Mutating a minibinder against Rikenellaceae lumazine synthase

The starting design is a helical minibinder of 84 residues, which the model cannot place with confidence on its target, 6,7-dimethyl-8-ribityllumazine synthase from Rikenellaceae. All structures and binding effects described here are computer predictions, not laboratory measurements.

Target sequence: MGELRIGIVMVKEQMSFAQRHLSATTESLKALGCAESDIKIISSPTVLNVPLTTQFFAEYTEVDAVIVLVEPSQSREYETMLYGITRLQMTWNMPVLVGDCTAAEQAVEMVRTQSEMEAAAPDYVNTDHKSVN

Starting binder sequence: SDEEEDRRYVEILKRAFRDVVAASPGERDAKIAEAKMVAIGIFKRREASREARKIAAPIISLLPLNLSEEEIDAIAAEIVERLR

The two are predicted to dock like this:
């Protein structure tokens, strides 16, 4: 596996939550082997903007996964955001972990799992033709 | 030759895309996944970077439902070109 590149999305309307967890998240990622220069951080104005802000990483930044630092809630905004994140992951085949600083280990695990599954996948280029030569 | 290999990869991708276009609503997600696996297979054969592999996923996930054969060919050719 090459370098590990991680995006972090913070939510401006929740800056005290974000500030509490940002340092721990970046320190955890560095302890897991992510170079500081490979950690990119961006702010989303609101919870509802999180899916689009996360999509900006997929569109414009070379990242292997994204961590969204957002306070858990039972609000409609939070649930709508989670739905958007689920759809985004499937479209871009990009892991997105939503939560707090404990998500760093899960993000690295998802990147490793994805890489291993892709490497182990059947060779669909050869499935209709039985020869590799 | 490199050109012959590219043409072969394009034809394999086109078959997968035809299956996506022809899929019933209940089958479509599975056909999209299969098409993505074809693209991954091409990357593995070319030892392409993870960044190059990322290009195919959104294109395949968002394939229009009513593509013509010419459009299918163009999309497959573009993916093979970007996967080099």

Each variant is built on and compared with the reference, the best design up to that point. Mutations are always in the binder.

Arg45→Lys + Arg50→Leu is less likely to bind than the start, by the model. It shortens a basic side chain in helix 2 and removes a charge from helix 3, but neither design docks reliably, so contacts cannot explain the result.

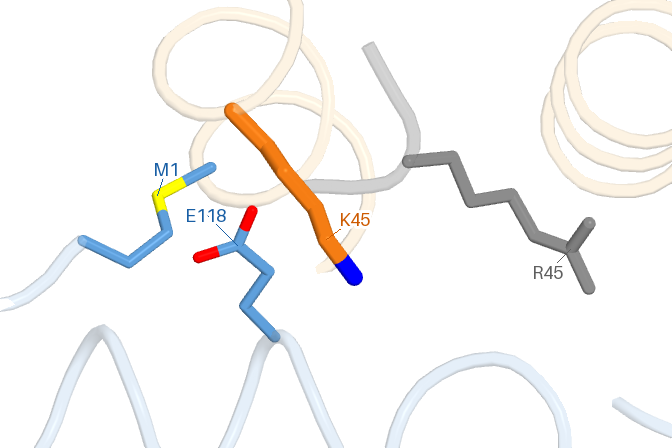
Arg45→Lys near target Met1 and Glu118, with the old binder laid onto the new pose; in close-ups, old side chains are gray, new ones orange and target residues blue. The close-ups each come from a single predicted structure, whose polar contacts are dashed; the text follows the consensus of the predictions, so the two can differ.

Arg15→Tyr + Pro58→Ser is a predicted loss. Helix 1 trades a charge for an aromatic ring and helix 3 gives up a rigid proline, with the placement still uncertain.

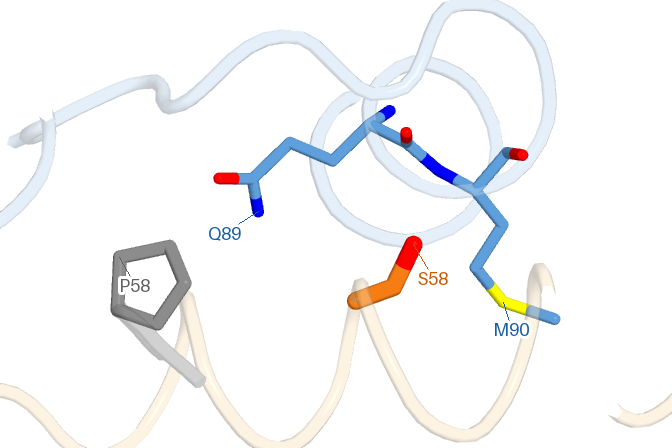
Pro58→Ser near target Gln89 and Met90, with the old binder laid onto the new pose.

Arg53→Tyr + Ala57→Ser lowers the predicted chance of binding. Both mutations put hydroxyl groups on helix 3, and no dependable interface emerges.

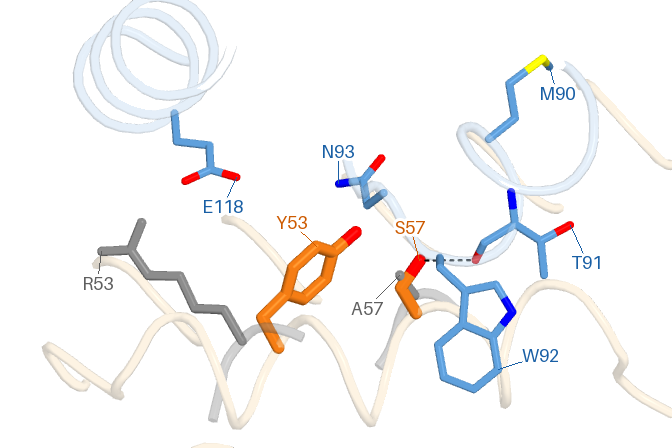
Arg53→Tyr + Ala57→Ser near target Trp92, Asn93 and Glu118.

Glu51→Arg + Ala57→Met is a predicted gain and becomes the reference. Helix 3 now has a defined position. Arg51 hydrogen-bonds to the backbone of target Glu59, lies against Tyr60 and bonds through its own backbone to Glu62, while Met57 rests on target Trp92 and Asn93. A positive charge plausibly suits this acidic stretch, and methionine offers more nonpolar surface than alanine, but the two contributions cannot be separated.

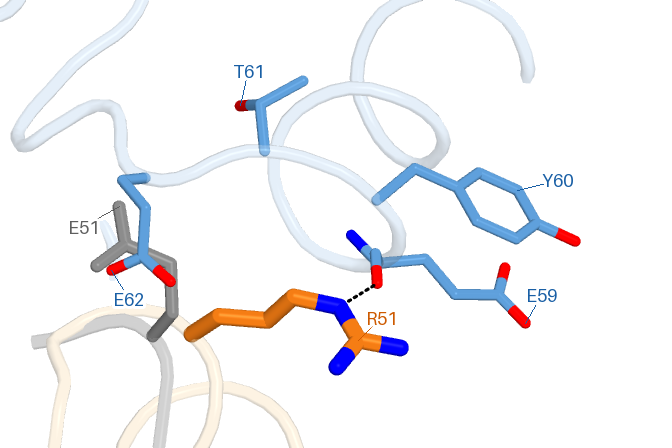
Glu51→Arg beside target Glu59 to Glu62, with the old binder laid onto the new pose.

Arg45→Glu + Lys54→Arg leaves predicted binding about level, so the reference stays. Position 45 loses its salt bridge to target Asp123. Arg54 keeps the lysine's contacts with target Ala58, Val63 and Met94 and reaches Trp92, but drops a hydrogen bond to the Thr61 backbone. Binder Arg50 gains a salt bridge to target Glu118, so the changes may offset one another.

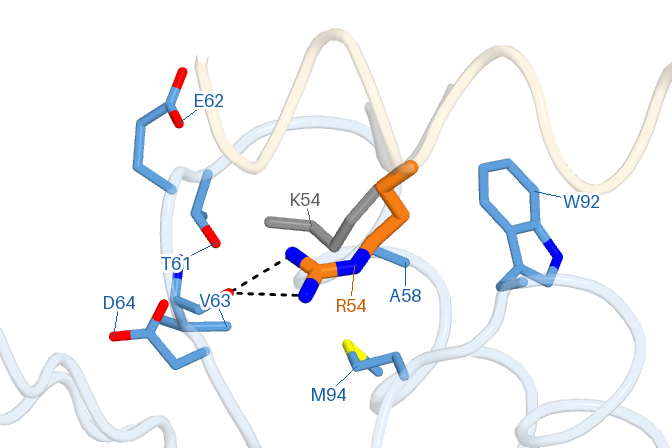
Lys54→Arg among target Ala58, Val63, Trp92 and Met94.

Arg50→His + Pro58→Gln is far less likely to bind, by the model, and no longer docks reliably. Arg50 in the reference pairs with target Asp64, and Pro58 sits on target Trp92. A shorter, mostly neutral histidine and a polar glutamine are probably poor substitutes.

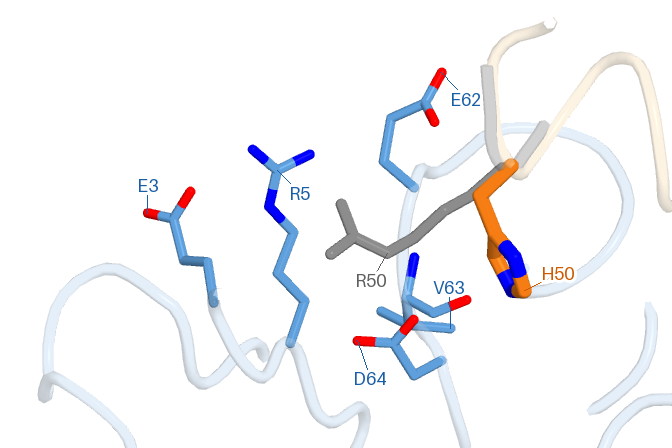
Arg50→His near target Arg5, Glu62 and Asp64, with the variant laid onto the earlier pose.

Arg45→Ser + Ser61→Leu brings a large predicted loss and an uncertain placement. Besides the salt bridge from position 45, it removes the small side chain of Ser61, which hydrogen-bonds to the backbone of target Thr91. Leucine has no hydroxyl and may crowd that spot.

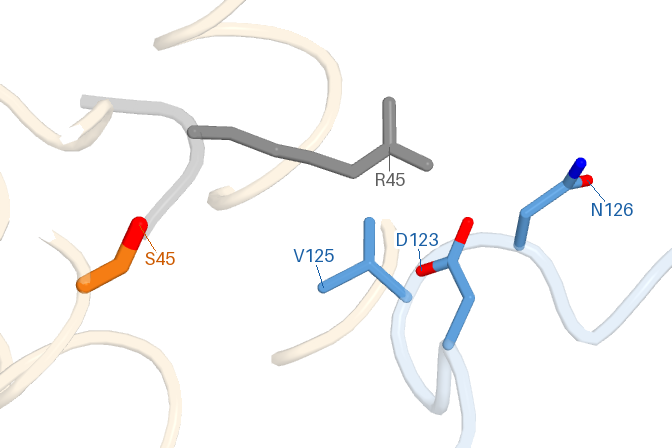
Arg45→Ser near target Asp123, Val125 and Asn126, with the variant laid onto the earlier pose.

With Arg45→Met + Arg51→Thr, the model finds binding less likely. Two positive charges go, and the binder has no settled position. Threonine is probably too short to reproduce the contacts of Arg51 with target Glu59 and Tyr60.

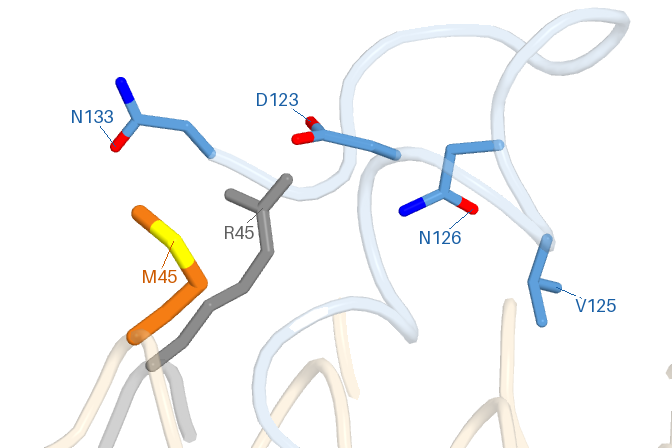
Arg45→Met near target Asp123, Val125 and Asn126.

Lys44→Glu + Leu62→Lys is a steep predicted loss, again without reliable docking. Lys44 in the reference hydrogen-bonds to the backbone of target Glu118, where a glutamate could be repelled. Lysine at 62 puts a charge where leucine lies against target Thr91.

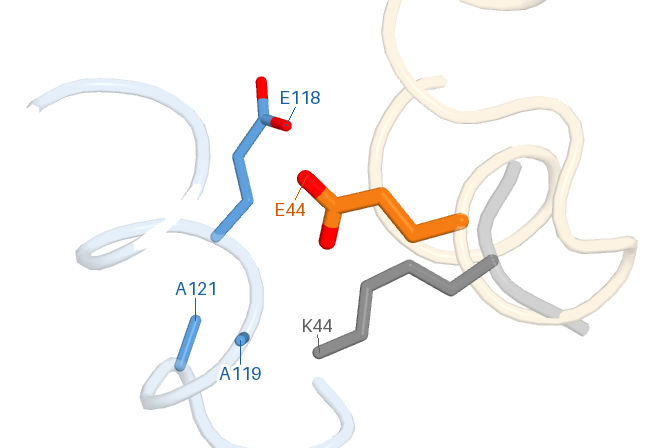
Lys44→Glu near target Glu118, Ala119 and Ala121.

Lys54→Tyr + Ile55→Leu is much more likely to bind, by the model, and takes over as the reference. Tyr54 lies against target Ala58, Val63, Asn93 and Met94 and hydrogen-bonds to the backbone of Val63 and Asp64. A ring tipped with a hydroxyl seems suited to this mix of nonpolar surface and exposed backbone. Leu55, like the isoleucine, only grazes the target, so the contacts point to tyrosine without isolating it. Binder Ser49 also gains a hydrogen bond to target Glu62, and Arg50 a salt bridge to Glu118.

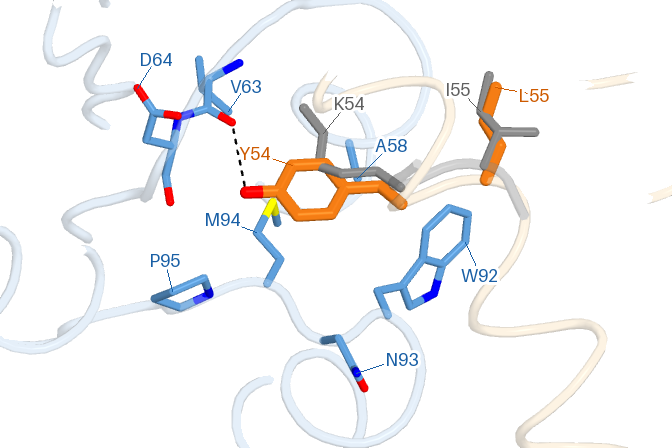
Lys54→Tyr + Ile55→Leu near target Ala58, Val63, Asp64, Trp92 and Met94.

Arg45→Glu + Arg51→Glu sharply reduces the predicted chance of binding, and the placement becomes uncertain. Both charges are reversed beside acidic target residues: Asp123 for position 45, and Glu59 and Glu62 for 51. Glu45 was tolerated in an earlier pairing, which casts more suspicion on Glu51.

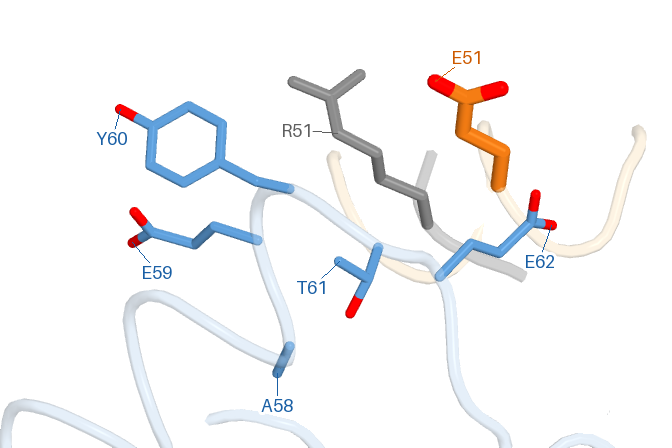
Arg51→Glu beside target Glu59, Tyr60 and Glu62.

Arg45→Asn + Tyr54→His is a large predicted loss, with no dependable docking. Asparagine gives up the salt bridge to target Asp123. Histidine keeps a ring but may not reach the target backbone at Val63, which lysine, arginine and tyrosine all do.

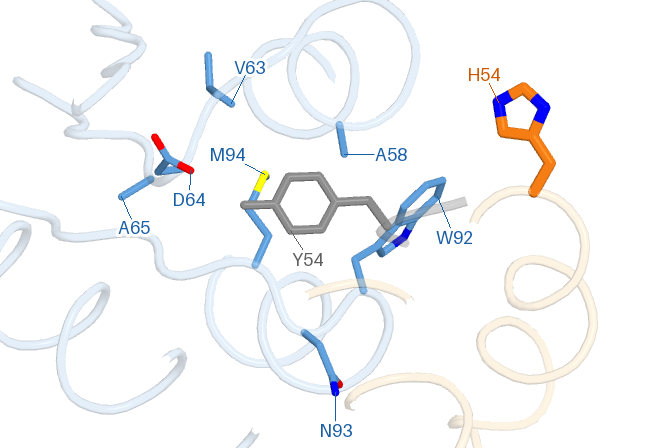
Tyr54→His near target Val63, Asp64 and Met94, with the variant laid onto the earlier pose.

Arg45→Phe + Ala77→Arg makes binding more likely, by the model, and is carried forward. Phe45 exchanges the Asp123 salt bridge for nonpolar contact with target Pro122 and Val132, and binder Ile40 settles against target Ala121. Position 77, in helix 4, has no lasting target contact before or after. The ring is thus the likelier cause, and the salt bridge appears dispensable.

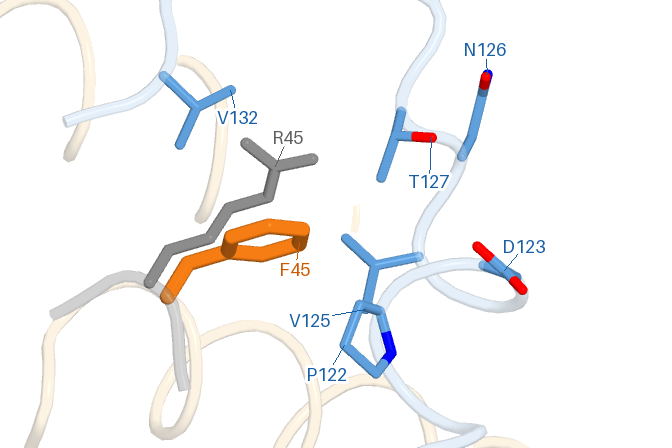
Arg45→Phe near target Pro122, Asp123, Val125 and Val132.

Lys44→Gln + Leu55→Met gives a large predicted loss. Position 44 shifts from target Ala119 to a hydrogen bond with the Glu118 backbone, and Met55 adds target Glu59 to the leucine's contact with Trp92. However, binder Ile40 leaves target Ala121, and Tyr54 loses its hydrogen bond to target Val63. The new contacts apparently fail to make up for these and for the missing charge.

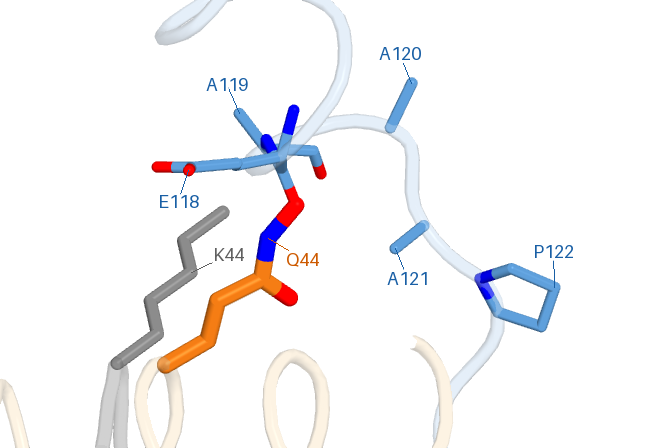
Lys44→Gln beside target Glu118 to Pro122.

Ala56→Val + Glu71→Gln is less likely to bind, by the model. Neither position, in helices 3 and 4 respectively, steadily touches the target. Binder Lys36 gains contact with target Asn93, so the interface offers no clear explanation.

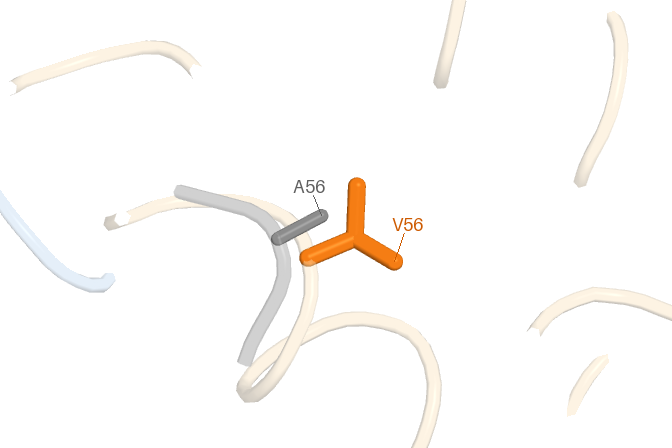
Ala56→Val, with no target residue close enough to draw.

Arg8→Ser + Met37→Ile is a heavy predicted loss that leaves the placement in doubt. In the reference, Arg8 of helix 1 only brushes target Asn126, whereas Met37 of helix 2 lies on target Ala121 and Tyr124. Shorter, branched isoleucine may fit that surface less well.

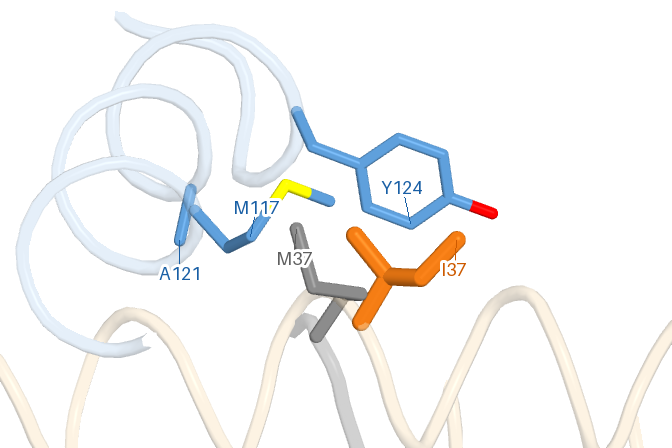
Met37→Ile near target Met117, Ala121 and Tyr124, with the variant laid onto the earlier pose.

Phe43→Gln + Arg53→Leu is a predicted gain and becomes the reference. Position 43 makes no steady target contact in either form, and Leu53 only skims target Glu118, with which the arginine formed a salt bridge. Binder Lys36, Met37 and Pro58 gain contact with target Asn93, Ala120 and Thr91 respectively, while Arg50 loses its salt bridge to Asp64. The benefit may be indirect, through a small shift in how the helices sit.

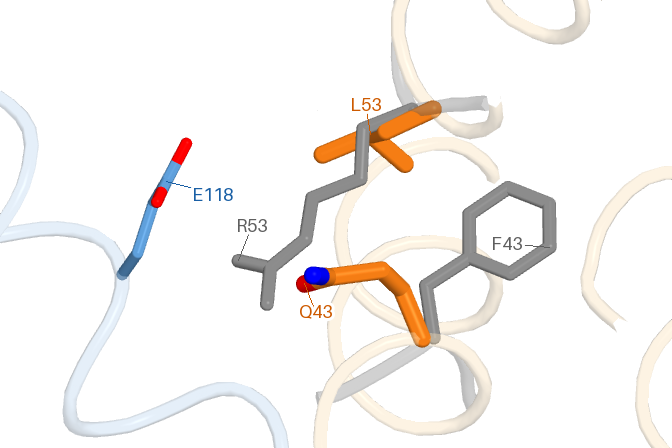
Phe43→Gln + Arg53→Leu, with target Glu118.

This last reference is the best design overall. By the model, it has a well-defined interface and is far more likely to bind than the start. It carries Phe43→Gln + Arg45→Phe + Glu51→Arg + Arg53→Leu + Lys54→Tyr + Ile55→Leu + Ala57→Met + Ala77→Arg.

Final binder sequence: SDEEEDRRYVEILKRAFRDVVAASPGERDAKIAEAKMVAIGIQKFREASRRALYLAMPIISLLPLNLSEEEIDAIAREIVERLR

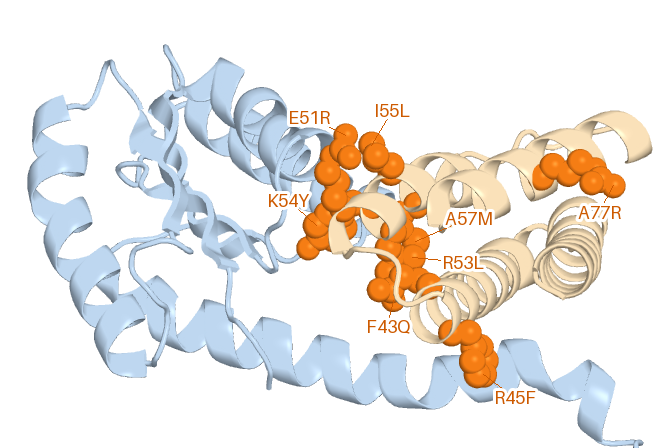
The final complex, with the target pale blue, the binder pale orange and side chains that differ from the start as orange spheres.

The predictions favor a binder whose helix 3 combines basic and bulky side chains. Arg51 meets the acidic target stretch from Glu59 to Glu62, Arg50 pairs with target Glu118, and Tyr54 covers target Ala58 and Met94 while reaching the backbone of Val63 and Asp64. Target Thr91 to Asn93 suits the nonpolar Met57, Pro58 and Leu62, together with a small hydrogen-bonding Ser61. On helix 2, the favored residues are nonpolar Met37 and Ile40, basic Lys44 and aromatic Phe45, which line the target from Glu118 to Val125, with helix 1 also resting on Val125.

Because mutations come in pairs, these individual preferences are inferences. The predictions argue against acidic or short side chains at 51, removing the charge at 44 or 50, histidine at 54, branching at 37, bulk at 61, and polar replacements at 58 or 62. They give little reason to protect every salt bridge, since those from positions 45 and 53 both disappear in variants with a predicted gain.